# Antibody Fv mutations against a Campylobacter DUF1566 protein

The target was a DUF1566 domain-containing protein from Campylobacter, possibly a single domain of it. Its site consisted mostly of loops, with some helix and strand residues.

Target sequence: MKKFIFLAAFCALLNAAEITPQCQRDDAKEVVVCSDKKLGNLMWQDGAKIAEATFEQAKDYCENLNFAGYAGWRLPSKAEILSIADKSRYEPAIKREFKYIAGVGASYWSGDKFEGDKNRAWIVVFKRGGDNWSELDKQNFVRCARDHQ

Starting Fv: VH: DVQLQESGPSLVKPSQTLSLTCSVTGDSITSGLWSWIRKFPGNRLEYMGFVDYSGKAYYNPSLKSRISITRDTSKNQYYLDLNSVTTEDTATYYCANDYDGYWGQGTLVTVSA VL: DIVLTQSPATLSVTPGNSVSLSCRASQSISFLLHWYQQKSHESPRLLIKYTNGLVSGIPSRFSGSGSGTDFTLSINSVETEDFGMYFCQQVKGTIDTFGGGTKLEIK

Backbone model:
């Protein structure tokens, strides 16, 4: 009949639940800050004008970027850019806090070269939020990230 | 693949509002950035502004008090309104897709009494 | 405002010769520059995007180079169809700006 002792123990276990990753957009600065247990806090560029570049141009673009009053931008790792994908969505499969994407099938660089072929690097395509690779001399879109405190 | 076509009046009187339509085929205006650009006599180009995939418009500060860019996604059209025109607004007006670099044919608008 | 200065204003060339057109930005725009061609009575045609990206369908005699503030459009062995206006466009800012153009004409 009375199971409130079990409910109290069950509630204590729920209080130990881990915080899931989440994002928040700053509309005035056109950035998105995402928290991730493994990747930490990252700030993402989310402006209307989205650059397209070769791999080396994309690296240099991010490293020399002053955006939203911040420096210290870089190309995201493959894991980092995949973390803003949302496979529960499609066309685009990106977290809803992001307002801008170059197109449904547009490919975005990661900073990670493809293992086994030095002429390729990983990209992410937000049609379904999957990864692929591209040759370094091809132009793909750029979404810079930075560590955020 | 993408085609843009400007339409509207070729003659507008000073102090009136210049209103143009861009009809887009081959792509959805909910994908990409959609701009208005004008070319003055003497070949000077001016980027007037754009509407993004979400319908938010961005304007050249030199035109901010006079310009409005809007869209109708059901018709796949976007629009330019330029208020209080003068003879200095005489130009060829283009609509364009910024990502792919496709432009319409352009329409000459003369502002004259 | 990012100002683009194109030079020369007019360039006369005999078909078969090679030319270079200059675009200089008032501040660094990294690689964020496009080149357009506009022939008489036609709309602008995108030739080069992001400094050196040749657009599909554009002849390989066109190429782009530069970075920061200094950019060049090169045309190897100019053909009669190449005469017209050439514009550079910066795409770093939210609102783009254009150069004043270079007129390429027959000598």
């Amino acid at each position: 009949m009375k199971k409130f002792i079990f409910l109290a123990a069950f509630c204590a276990l729920l209080n130990a639940a881990e915080i899931t990753p989440q994002c928040q957009r700053d509309d005035a600065k056109e950035v998105v800050v995402c928290s991730d247990k493994k990747l930490g806090n990252l700030m993402w560029q989310d402006g209307a004008k989205i650059a397209e570049a070769t791999f080396e141009q994309a690296k240099d673009y991010c490293e020399n970027l002053n955006f939203a009053g911040y420096a210290g931008w870089r190309l995201p790792s493959k894991a980092e850019i995949l973390s803003i994908a949302d496979k529960s969505r499609y066309e685009p499969a990106i977290k809803r806090e992001f307002k801008y994407i170059a197109g449904v099938g547009a490919s975005y660089w990661s900073g990670d070269k493809f293992e086994g072929d030095k002429n390729r690097a990983w990209i992410v395509v937000f049609k379904r939020g999957g990864d692929n690779w591209s040759e370094l001399d091809k132009q793909n879109f750029v979404r810079c990230a930075r560590d955020h405190q | 693949d993408v085609q843009l076509q400007e339409s509207g009046p070729s003659l507008v009187k000073p102090s009136q509002t210049l209103s143009l339509t861009c009809s887009v085929t081959g792509d959805s205006i909910t994908s990409g950035l959609w701009s208005w650009i004008r070319k003055f006599p003497g070949n000077r180009l001016e980027y007037m502004g754009f509407v993004d995939y979400s319908g938010k418009a961005y304007y050249n500060p030199s035109l901010k008090s006079r310009i409005s860019i809007t869209r109708d996604t059901s018709k796949n059209q976007y629009y330019l309104d330029l208020n209080s025109v003068t003879t200095e607004d005489t130009a060829t007006y283009y609509c364009a897709n910024d990502y792919d670099g496709y432009w319409g044919q352009g329409t000459l608008v003369t502002v004259s009494a | 405002d990012i100002v683009l200065t194109q030079s020369p204003a007019t360039l006369s060339v005999t078909p078969g010769n090679s030319v270079s057109l200059s675009c200089r930005a008032s501040q660094s725009i990294s690689f964020l520059l496009h080149w357009y061609q506009q022939k008489s009575h036609e709309s602008p045609r995108l030739l080069i995007k992001y400094t050196n990206g040749l657009v599909s369908g554009i002849p390989s005699r066109f190429s782009g180079s530069g970075s920061g503030t200094d950019f060049t459009l090169s045309i190897n062995s100019v053909e009669t169809e190449d005469f017209g206006m050439y514009f550079c466009q910066q795409v770093k800012g939210t609102i783009d700006t254009f150069g004043g153009g270079t007129k390429l004409e027959i000598k």

Antibody residues carry HC (heavy chain) or LC (light chain), and numbering is sequential along each chain. All structures and outcomes came from computational prediction and assessment of the interface, with nothing measured.

## LC S30F

LC S30F, in CDR-L1, gave a predicted gain. The starting Fv could not be placed reliably on the target, whereas this candidate settled with the phenylalanine against the target's helix residues Y61 and N64. The larger, nonpolar side chain probably offered a packing surface that serine lacked. This candidate became the baseline.

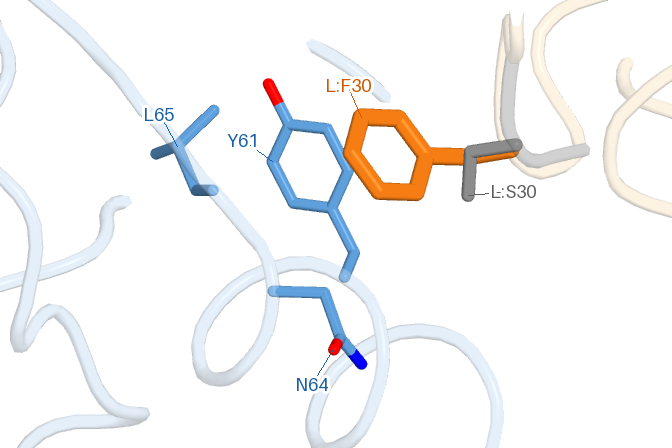
LC S30F beside target Y61, N64 and L65, with the old side chain in gray, the new one in orange and target residues in blue. Throughout, dashed lines are the polar contacts of just the one model drawn; only those that persist from model to model count as bonds in the text.

## HC K56T/Y58G

The CDR-H2 pair HC K56T/Y58G produced a predicted loss. HC Y58 had hydrogen-bonded to target E30 and Y100 and rested against A48, while HC K56 had only grazed Y100. Afterwards the complex had no dependable arrangement. Lost side-chain contacts or a loop loosened by glycine could have been responsible, but neither mutation could be blamed alone.

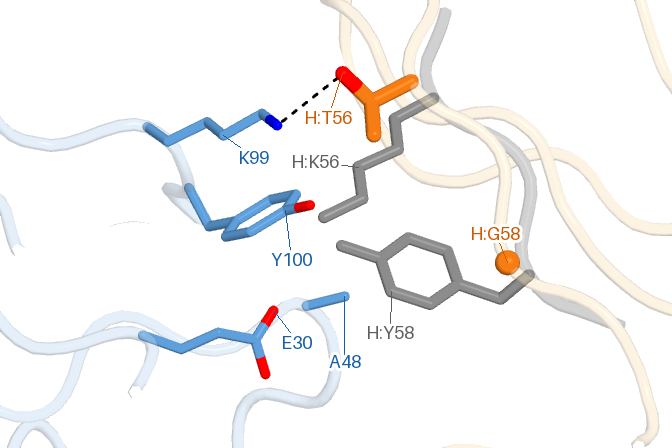
HC K56T/Y58G with target E30, A48, K99 and Y100.

## LC F31R

A large predicted loss followed LC F31R in CDR-L1. The phenylalanine had lain across target A51, E52, A53, Q57 and Y61, and with arginine the Fv's placement became uncertain. Despite the acidic E52, this patch seemed to suit a flat, nonpolar ring better than a flexible, charged chain.

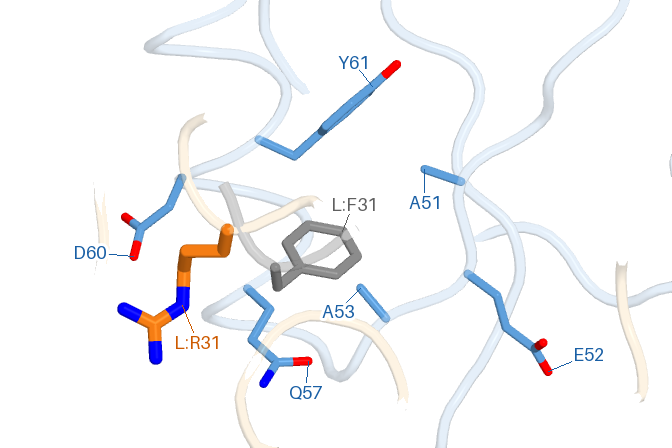
LC F31R among target A51, E52, A53, Q57, D60 and Y61.

## HC F50V/D98L

HC F50V/D98L came out as a predicted loss. HC F50 in CDR-H2 had pressed against target A48 and K49, and HC D98 in CDR-H3 had formed a salt bridge with that same lysine. No reliable binding mode remained. The candidate removed both a ring and a countercharge from around the lysine, so their contributions could not be separated.

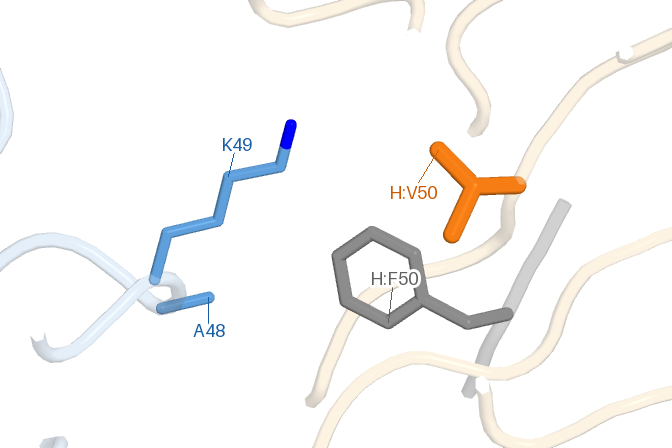
HC F50V next to target A48 and K49.

## LC D96S

In CDR-L3, LC D96S led to a predicted loss. The aspartate had made another salt bridge to target K49, and the serine candidate did not dock convincingly. Serine is polar but shorter and uncharged, which suggested that the lysine needed a negative partner at this position.

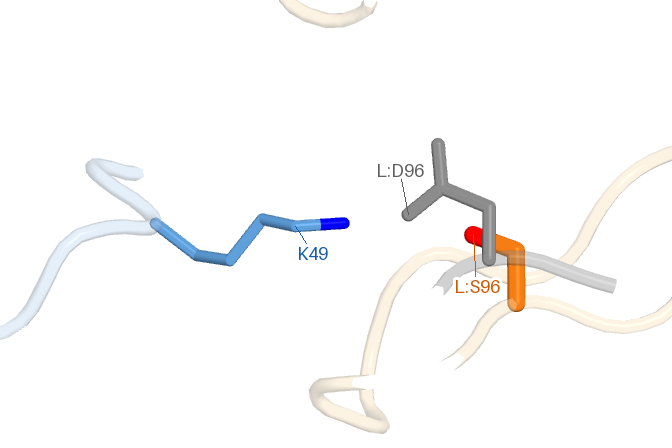
LC D96S with target K49.

## LC G53L

The result for LC G53L, in CDR-L2, was a predicted loss. The glycine had only brushed target Q139, yet leucine left the Fv without a clear placement. So marginal a contact did not explain the result, though crowding or backbone strain was possible.

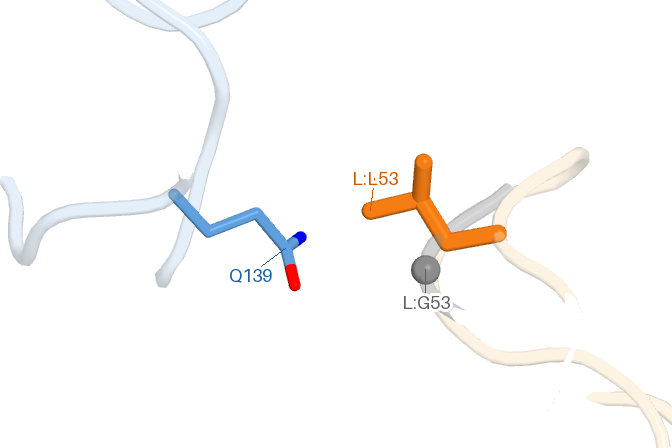
LC G53L near target Q139.

## LC G93R

LC G93R brought a predicted loss. This CDR-L3 glycine had been just within reach of target K49, and with arginine the modelled complex became unreliable. A bulky positive side chain may have been unwelcome near the lysine, or the loop may have depended on glycine's flexibility.

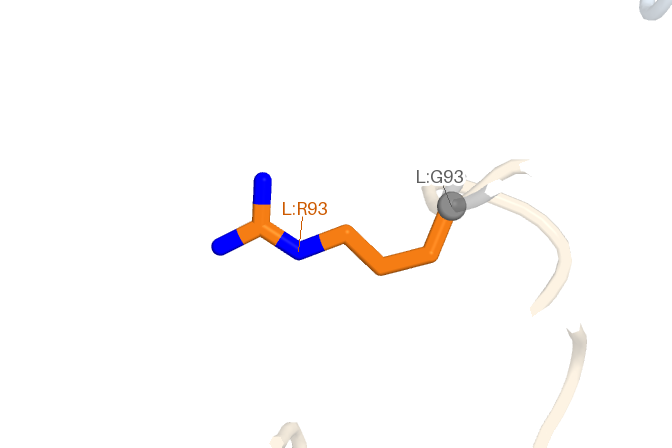
LC G93R, with no target residue close enough to be drawn.

## HC F50E

HC F50E caused a large predicted loss. The ring that had met target A48 and K49 was gone, and no trustworthy arrangement emerged. Although glutamate can pair with lysine, this position apparently called for nonpolar contact with the alanine and the lysine's hydrocarbon stem. The baseline still carried only LC S30F.

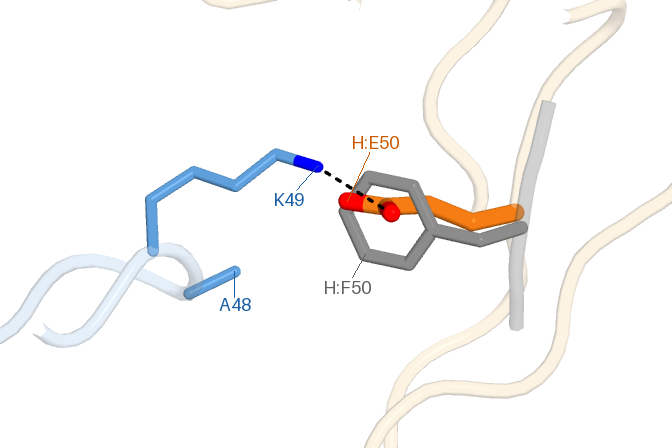
HC F50E beside target A48 and K49.

## HC S54I

HC S54I, in CDR-H2, produced a large predicted gain. Serine had made no lasting contact, whereas isoleucine lay against target Y100, plausibly giving the aromatic ring a hydrophobic partner.

The interface also shifted elsewhere. HC D52 came against target A48, and the backbones of LC V91 and LC G93 formed hydrogen bonds to target K49. Meanwhile HC F50 lost contact with target A48, HC Y53 lost its hydrogen bond to the target K99 backbone, and HC D98 lost its salt bridge to target K49. That bridge therefore appeared dispensable in this arrangement. The mutation joined the baseline.

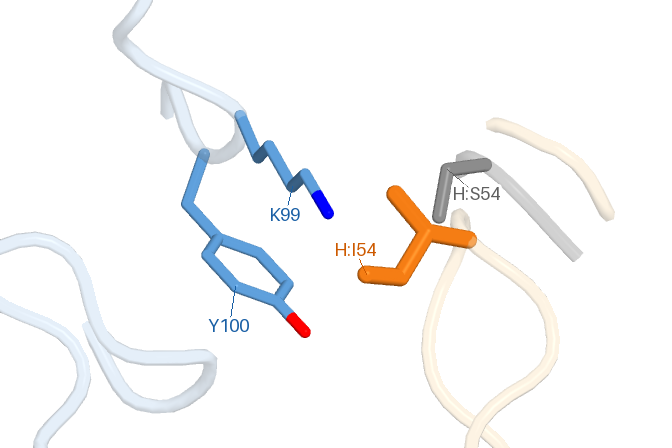
HC S54I with target K99 and Y100.

## HC L33N/Y53Q

A predicted gain came with HC L33N/Y53Q. In CDR-H1, leucine had leaned on target A48 and K49, and asparagine instead hydrogen-bonded to the A48 backbone. In CDR-H2, glutamine preserved the tyrosine's contact with target Y100 and its hydrogen bond to the I101 backbone.

HC F50 regained target A48 and the LC T94 backbone bonded to target K49, while LC F30 parted from target Y61 and LC F31 from target A51 and E52. The new hydrogen bonds may have outweighed the lost packing, although neither mutation was tested alone. Both were carried forward.

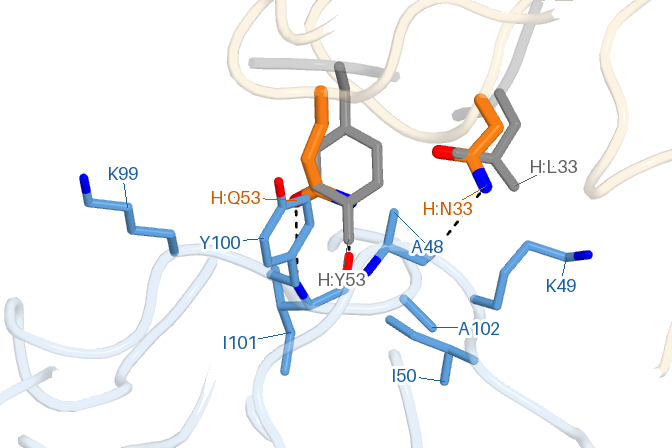
HC L33N/Y53Q with target A48, K49, I50 and the K99–A102 stretch.

## HC Y58V

HC Y58V left the prediction essentially unchanged. The tyrosine had hydrogen-bonded to target E30 and touched A48, while valine made no consistent contact. Target K49 also lost its packing with HC F50 and its bond to the LC T94 backbone. The contacts did not explain why this cost so little, but the tyrosine seemed nonessential in this background. The baseline kept HC Y58.

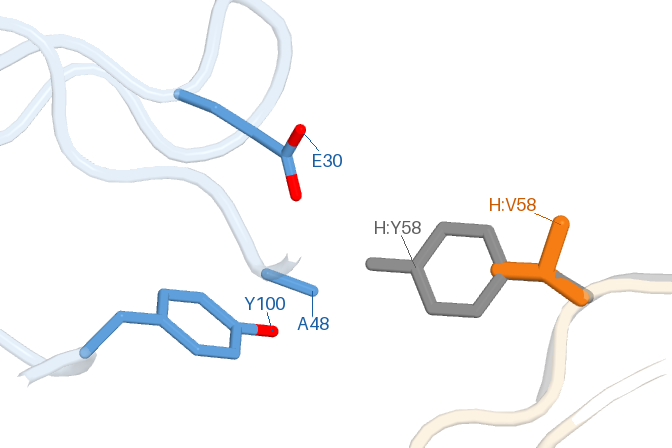
HC Y58V near target E30, A48 and Y100.

## LC Y50L/N52I

The CDR-L2 candidate LC Y50L/N52I showed a predicted loss. The tyrosine had hydrogen-bonded to the target I50 backbone and covered A51 and E52, and leucine retained only the E52 contact. LC position 52 stayed peripheral, skimming target Q57 and Q139 before, and T54 as well afterwards. Removal of the tyrosine's hydroxyl and ring was the likelier cause, though the pairing left this unproven. Neither mutation was kept.

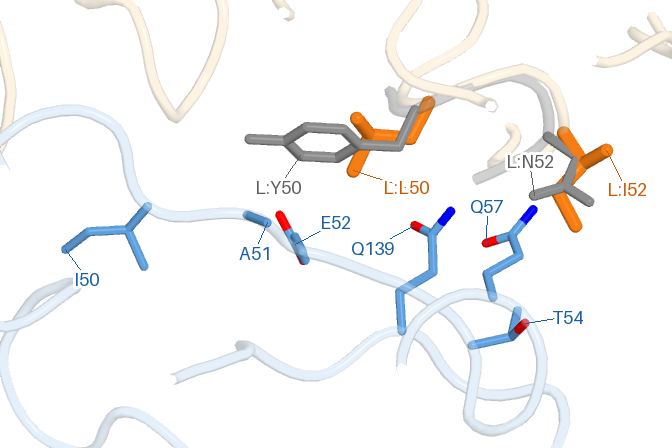
LC Y50L/N52I among target I50, A51, E52, T54, Q57 and Q139.

## LC F30V

LC F30V made little predicted difference. The phenylalanine had rested on target N64, and valine found no steady partner. Having already moved off target Y61, the ring may have contributed little by this stage. The baseline retained phenylalanine.

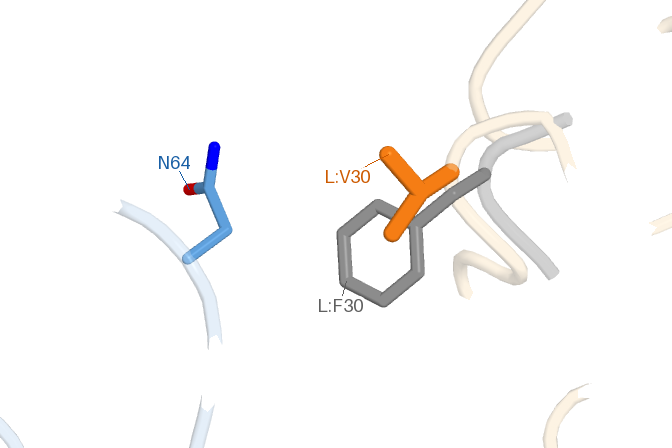
LC F30V beside target N64.

## HC F50W

With HC F50W, the prediction stayed about level. Tryptophan met target A48 and K49 as phenylalanine had, consistent with a preference for an aromatic side chain here. LC F30 moved from target N64 to Y61, LC F31 regained target A51, and LC Y50 added a backbone hydrogen bond to target Q139. Possibly offsetting this, HC K56 lost its salt bridge to target E30 and HC Y58 its contact with target A48. The mutation was not adopted.

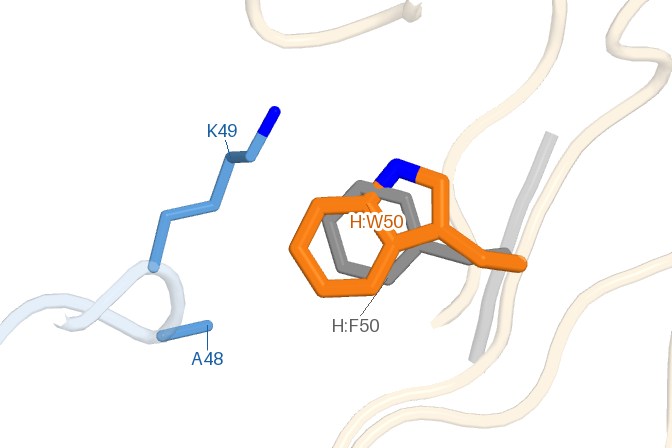
HC F50W with target A48 and K49.

## HC L33N/Y53Q/S54I with LC S30F

The best design combined HC L33N/Y53Q/S54I with LC S30F. It showed a large predicted gain over the start and a confidently modelled interface.

Final Fv: VH: DVQLQESGPSLVKPSQTLSLTCSVTGDSITSGNWSWIRKFPGNRLEYMGFVDQIGKAYYNPSLKSRISITRDTSKNQYYLDLNSVTTEDTATYYCANDYDGYWGQGTLVTVSA VL: DIVLTQSPATLSVTPGNSVSLSCRASQSIFFLLHWYQQKSHESPRLLIKYTNGLVSGIPSRFSGSGSGTDFTLSINSVETEDFGMYFCQQVKGTIDTFGGGTKLEIK

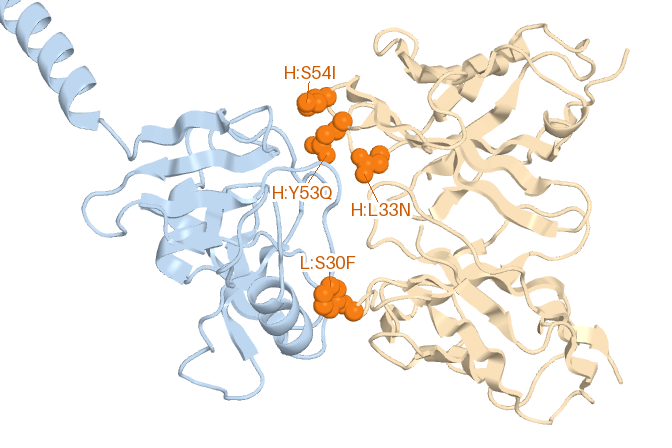
The whole final complex, with the target in pale blue, the binder in pale orange and side chains that differ from the start as orange spheres.

Around target A48 and K49, the predictions favored an aromatic ring at HC 50, an acidic side chain at LC 96, and glycine at LC 93, whose backbone joined that of LC T94 in holding the lysine. Against target Y100 they favored a hydrophobic side chain at HC 54, where isoleucine gave the largest predicted gain. HC N33 and HC Q53, both amides bonding to target backbone, were favored as a pair.

Along target I50 to Y61, the preferred designs kept the aromatic LC F31 and LC Y50, with the framework residue LC K49 forming a salt bridge to target E52. Phenylalanine at LC 30 helped initially, but both that position and HC 58 later tolerated valine.

The predictions disfavored charged replacements for the rings at HC 50 and LC 31, removal of the charge at LC 96, and bulky side chains in place of the glycines at LC 53 and LC 93.